The target is the IIA component of a mannose/fructose/sorbose family phosphotransferase system (PTS) from Helcococcus kunzii, possibly a single domain of the full protein. The site is a largely hydrophobic helical surface bordered by loops, and the binder is an antibody Fv, numbered sequentially along each chain. All structures and effects on binding described here are predicted by computation, and none is measured.

Target sequence: MKLVICTHGKSAKELLESAEMIAGKQDNVVSLDFTDGCDLEELKSNLKKEILGDNNSVIVMVDLKGGTPFNLAFPFVIEKENCQMITGVNVAMLIEFFLSRTSIESIDQLVDSVIECGKESIDKISNLNQDKENEIFDDGI

Starting design: VH: EVQLQQSGAELVRPGALVKLSCKASGFTLKYFPIHWVKQRPEQGLELIGWIFPLFGKAIYDPKFQDKASITADTSSNTAYLQLSSLTSEDTAVYYCARKLGYALDYWGQGTTLTVSS VL: DIKMTQSPSSMSASLGESVTITCKASRDVDIYLSWYQQKPWKSPKTLIYYASNLWDGVPSRFSGSGSGQDYSLTISSLESDDTATYYCLQVAYELHTFGSGTKLELK

Modelled complex:
Amino acid sequence: MKLVICTHGKSAKELLESAEMIAGKQDNVVSLDFTDGCDLEELKSNLKKEILGDNNSVIVMVDLKGGTPFNLAFPFVIEKENCQMITGVNVAMLIEFFLSRTSIESIDQLVDSVIECGKESIDKISNLNQDKENEIFDDGI
Amino acid sequence: EVQLQQSGAELVRPGALVKLSCKASGFTLKYFPIHWVKQRPEQGLELIGWIFPLFGKAIYDPKFQDKASITADTSSNTAYLQLSSLTSEDTAVYYCARKLGYALDYWGQGTTLTVSS
Amino acid sequence: DIKMTQSPSSMSASLGESVTITCKASRDVDIYLSWYQQKPWKSPKTLIYYASNLWDGVPSRFSGSGSGQDYSLTISSLESDDTATYYCLQVAYELHTFGSGTKLELK
């Protein structure tokens, strides 16, 4: 299962590096940056190559639904069999993908797992929430 | 104070199953990768695998894929190593260790497992 | 499939001497390498992370260096407390690999 990450700015590469700090260096993944002054036809060509290449299944992760990365990748994602796109990429989604892609064979199931993990990783932490965390520590110490 | 407290020594028969525990205190287990390391008598350290409880995923060295099962219970702040179909080759000390950044920064005291016929 | 080769497997040295232990990876581990000290019947203890960074509370006579596939741990001004087995560990890949170990004894 191949991963293509495309985001505004340089965050695709940096998000990948952040996830690799936890999951280890990963194969079969490409990060493409939509930077200021980027040649859009070159970015589109690179997306086409990486999505429509000879790999059997591809997951595409972008930062913003409706953003330039999303819009440039969309035609290739729709064209390719066994390809799906995830928006709102975060570090937890990347870690879940890397740790699960060898044990989850279905692209649908893997994508659902990654999306759910990404949503579950976002939470509010405050003094009120700390009462729930106190039950993790054992009594008496 | 960060501690990893492992369960006590085990003496078991060949073919048996054993479950070793590693209880974390002073930190939330859920947010740290936990490693299990095997050391046979007078031998080196060997990774069995690791789990990141936040993601609920365990990664195994292929040598242990059919031998070991690594789990975590975040409600009890405890990681587990289960070993099946025990043989004399499984006689070893088993360590759990927490990973922070690029190091195993805290280690349990080790659990001695003896497989004796 | 990363193999970590430590040299030497064992060594003897005198108090106050300087010794160097080497660790060679079968692939580039890009300084994602750590060093551990283990005394008999004790848990391993972290010495060095990120190839060259001293772990908190570790004496400055320990130092690490290296890049790519080749790394070393140097112990200067050996003390009796340094009698131990030393291991390297790579964490660059999903599967982490220990070196074979180096047993250091003081004469």

At the start, CDR-H2 supplies much of the interface. Heavy W50, K57 and I59 gather around target L99, heavy F55 lies across target A92, I95, L99 and C117, and heavy F52 meets target I22. Heavy Y102 rests on target M21, and heavy N77 on target I136. In CDR-L3, light A92 makes a backbone-to-backbone hydrogen bond with target K25, while light Y93 packs against that lysine. This design is the current lead until another improves on it.

The first change is heavy Y31R in CDR-H1, where the tyrosine has no steady contact with the target. Predicted affinity is lower. The variant has no reliably modelled pose, so contacts cannot explain the loss.

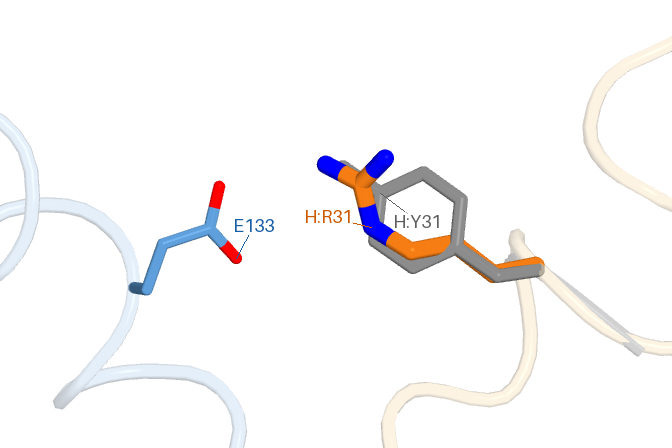
Heavy Y31R is overlaid on the earlier design's pose near target E133, with the old side chain gray, the new one orange and target residues blue. Dashes in these pictures mark polar contacts in a single prediction; the text counts only contacts that most of the models share.

Light Y93F removes the hydroxyl from the ring that lies against target K25. This is predicted to destabilize the complex. The binder cannot be placed with confidence, so a role for the hydroxyl at this polar edge is only a guess.

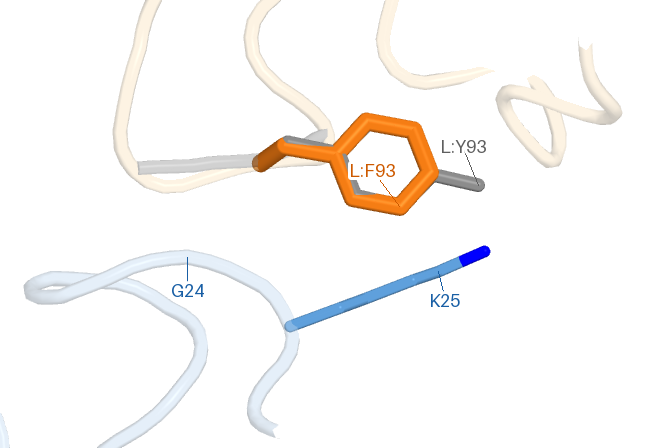
Light Y93F is overlaid on the earlier design's pose beside target G24 and K25.

Next door, light E94P replaces a glutamate that only grazes target A23, G24, Q26, F98 and L99. Predicted affinity is higher, and this design becomes the current lead. The proline packs against target G24. Probably a compact, uncharged residue suits this patch of backbone and hydrophobic side chains better than a carboxylate that has no charged partner.

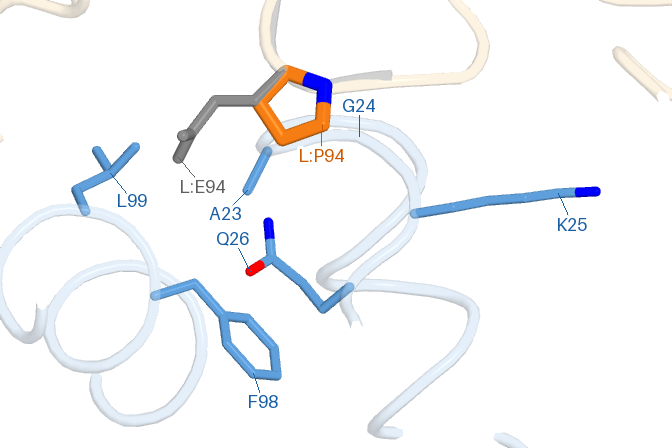
Light E94P is shown with target A23, G24, K25, Q26, F98 and L99.

The next design pairs light V29I, at a CDR-L1 position with no stable target contact, with light P94R, which replaces the proline on target G24. Together they are predicted to destabilize the complex, and neither is kept. No dependable pose emerges. Arginine may be too long or too charged for position 94, but its effect cannot be separated from that of the isoleucine.

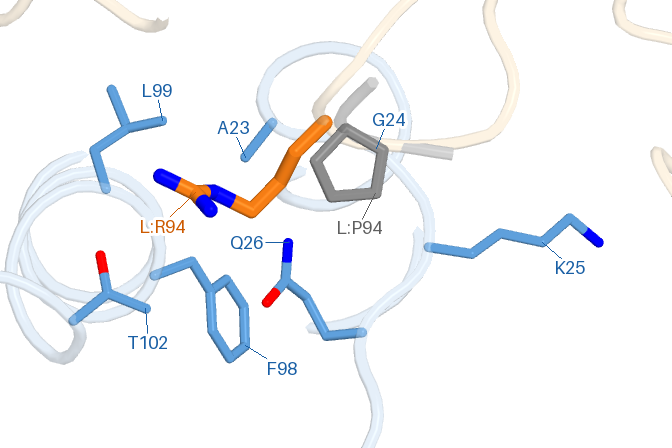
Light P94R is shown with target A23 through Q26, F98, L99 and T102.

Heavy F55V shrinks the CDR-H2 ring that, in the current lead, covers target A92, I95, E96, L99 and C117. Predicted affinity is about the same, and the phenylalanine stays. Valine retains target I95, E96 and C117 but loses A92 and L99, while the pose shifts and heavy F52 picks up target I95. That adjustment may compensate for the smaller side chain.

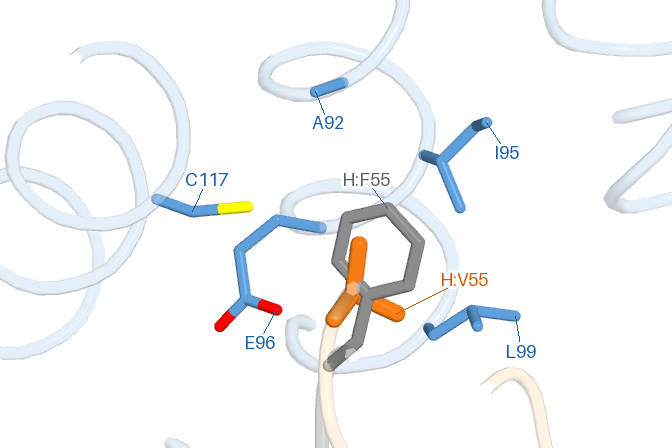
Heavy F55V is shown against target A92, I95, E96, L99 and C117.

Light P94Y puts an aromatic ring where proline meets target G24. The design is predicted to destabilize the complex severely. With no trustworthy pose the cause is uncertain, though a bulky ring may simply not fit so close to the target backbone.

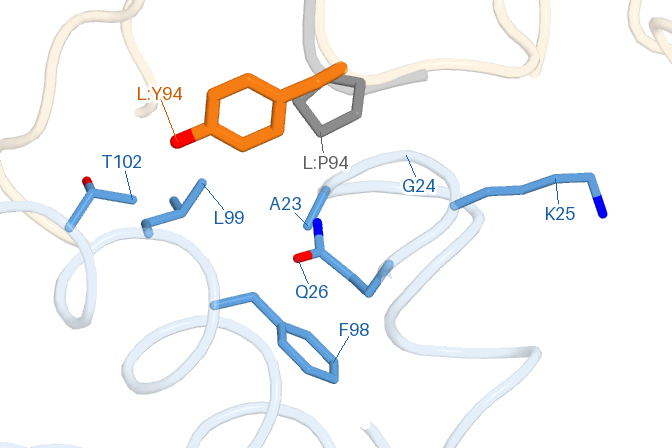
Light P94Y is shown with target A23 through Q26, F98, L99 and T102.

Heavy G101E adds an acidic side chain at a CDR-H3 glycine that has no steady target contact, and light P94Q accompanies it, replacing the proline against target G24. The pair leaves predicted affinity essentially unchanged, so the current lead stands. The glutamate finds no lasting partner, while the glutamine hydrogen-bonds to target Q26, perhaps making up for the lost proline packing.

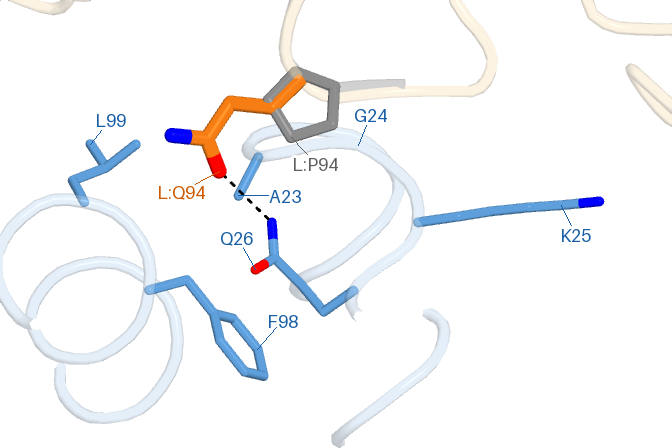
Light P94Q, made together with heavy G101E, is shown with target A23 through Q26, F98 and L99.

Light P94Q is then made alone, again at the contact with target G24. It has no clear effect on the predicted stability of the complex and is not carried forward. This time the glutamine packs on target A23, so its hydrogen bond to Q26 is not a consistent feature. Position 94 apparently accepts a neutral, medium-sized side chain as readily as proline, and heavy G101E seems to have contributed little either way.

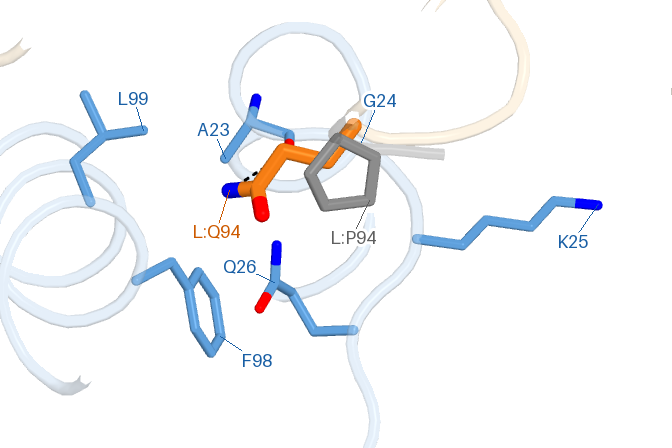
Light P94Q alone is shown with target A23 through Q26, F98 and L99.

Heavy G101V gives the same non-contacting glycine a branched hydrophobic side chain. The change is predicted to stabilize the complex and joins the current lead. Valine packs on target M21 and on I141, the last residue of the target's acidic tail. The pose shifts: heavy Y102 leaves target M21, heavy Y31 forms a backbone-to-backbone hydrogen bond with target I141, and heavy F32 packs on target D139 and G140. The valine likely helps hold the tail through a nonpolar contact that neither glycine nor glutamate provides.

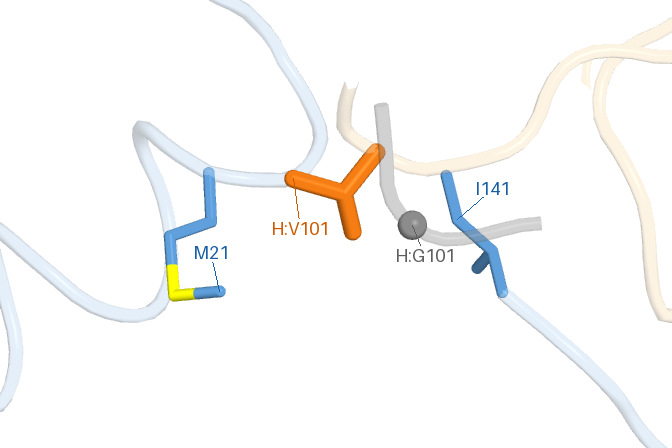
Heavy G101V is shown with target M21 and I141.

In CDR-L1, light R27Y replaces an arginine that just brushes target D27. Predicted affinity falls, and the arginine stays. The tyrosine makes no steady contact. Loss of a loose attraction between opposite charges is plausible, but so marginal a contact is thin evidence.

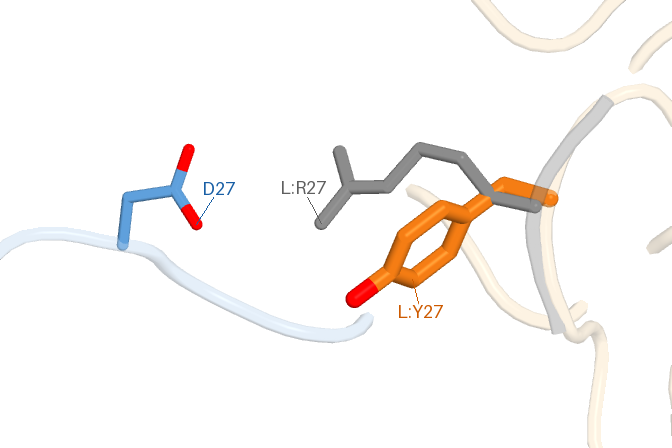
Light R27Y is shown near target D27.

Heavy Y31R and heavy P33M are made together in CDR-H1, where the tyrosine's backbone now bonds to target I141 and the proline packs on that same residue. Predicted affinity is much lower, and the pair is dropped. Both contacts with I141 survive, but the arginine forms no salt bridge. Heavy K57 also loses the salt bridge it makes with target E96 in the current lead, and gains packing on target S100. Swapping proline for a long, flexible methionine may disturb the loop and its neighbors, although the changes are not tested separately in this background.

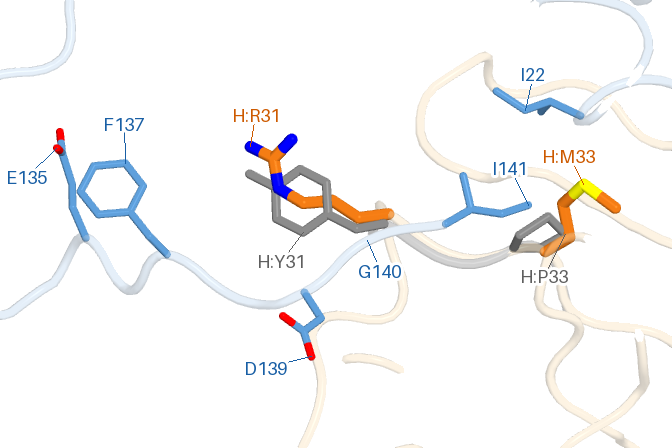
Heavy Y31R and P33M are shown with target I22, E135, F137, D139, G140 and I141.

Another design combines heavy Y31R, again at the backbone link to target I141, with light H96A, at a CDR-L3 histidine that makes no steady target contact. This pair is predicted to stabilize the complex, and both changes enter the current lead. The arginine keeps the backbone bond, forms salt bridges with target E135 and D139, hydrogen-bonds to the backbone of I136, and packs on E135, F137 and G140. Heavy T28 gains a backbone hydrogen bond to target D139, while the alanine stays out of contact.

A long, positive side chain suits this acidic tail, and its earlier losses may reflect context: the first attempt lacks heavy V101, and the second lacks heavy P33. Both also retain light H96, however, so an indirect benefit from the alanine remains possible and neither change can take sole credit.

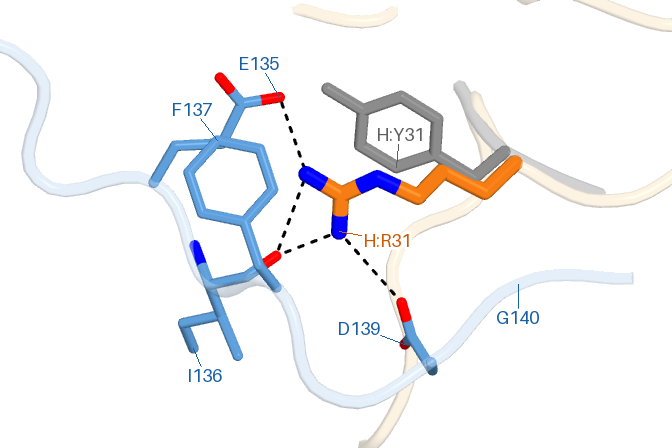
Heavy Y31R, made together with light H96A, is shown with target E135, I136, F137, D139 and G140.

Light P94G removes the ring that now packs on target G24 and K25. The complex is predicted to be less stable, so proline is retained. Glycine only skims target A23, G24 and K25, and heavy K57 loses its hydrogen bond to target S100. Since glutamine is tolerated here, the likely problem is having no side chain to fill the space, perhaps along with a looser loop.

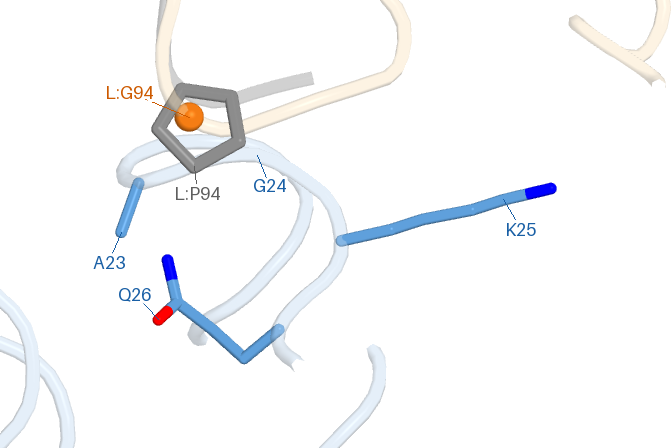
Light P94G is shown with target A23, G24, K25 and Q26.

Heavy R31W substitutes a large, neutral aromatic for the arginine that engages target E135, I136, F137, D139, G140 and I141. Predicted affinity is lower, and the change is not kept. Only the backbone bond to target I141 remains at this position, and heavy T28 loses its bond to target D139. This suggests that, in this background, the arginine's charge and hydrogen bonding matter more than bulk.

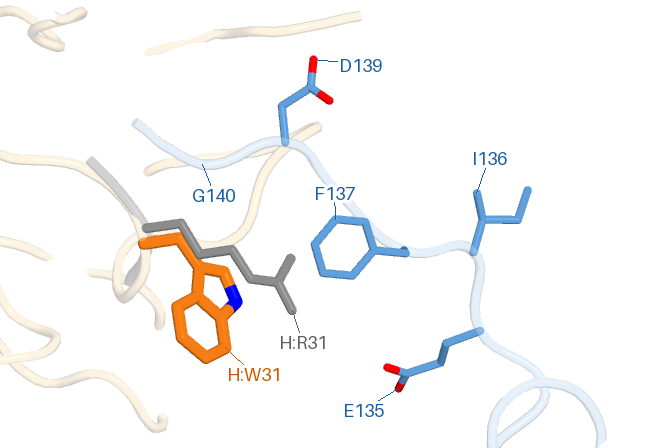
Heavy R31W is shown with target E135, I136, F137, D139 and G140.

The best design overall carries heavy Y31R and G101V with light E94P and H96A. Its predicted affinity is much higher than that of the start, and its modelled interface is moderately confident.

Final design: VH: EVQLQQSGAELVRPGALVKLSCKASGFTLKRFPIHWVKQRPEQGLELIGWIFPLFGKAIYDPKFQDKASITADTSSNTAYLQLSSLTSEDTAVYYCARKLVYALDYWGQGTTLTVSS VL: DIKMTQSPSSMSASLGESVTITCKASRDVDIYLSWYQQKPWKSPKTLIYYASNLWDGVPSRFSGSGSGQDYSLTISSLESDDTATYYCLQVAYPLATFGSGTKLELK

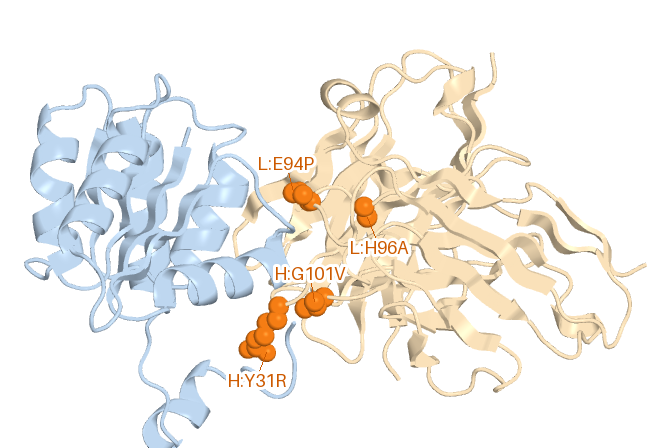
The whole final complex is shown with the target pale blue, the binder pale orange and the side chains that differ from the start as orange spheres.

The predictions favor a binder that covers the hydrophobic helical surface and holds the loops beside it. Heavy W50, F52, F55 and I59 provide nonpolar cover around target I22, I95 and L99, with valine also tolerated at heavy 55, while heavy K57 pairs with target E96 and S100. A small hydrophobic residue at heavy 101, here valine, links target M21 to I141. With that in place, and alongside heavy P33 and light A96, arginine is favored at heavy 31 for target E135 and D139. At the loop around target G24 and K25, the models favor the backbone bond from light A92, tyrosine at light 93, and a modest, uncharged side chain such as proline or glutamine at light 94.

The same predictions argue against tyrosine, glycine or glutamate at light 94, phenylalanine at light 93, tyrosine in place of light R27, and tryptophan at heavy 31. Arginine at light 94 and methionine at heavy 33 are also suspect, though each appears only alongside another change.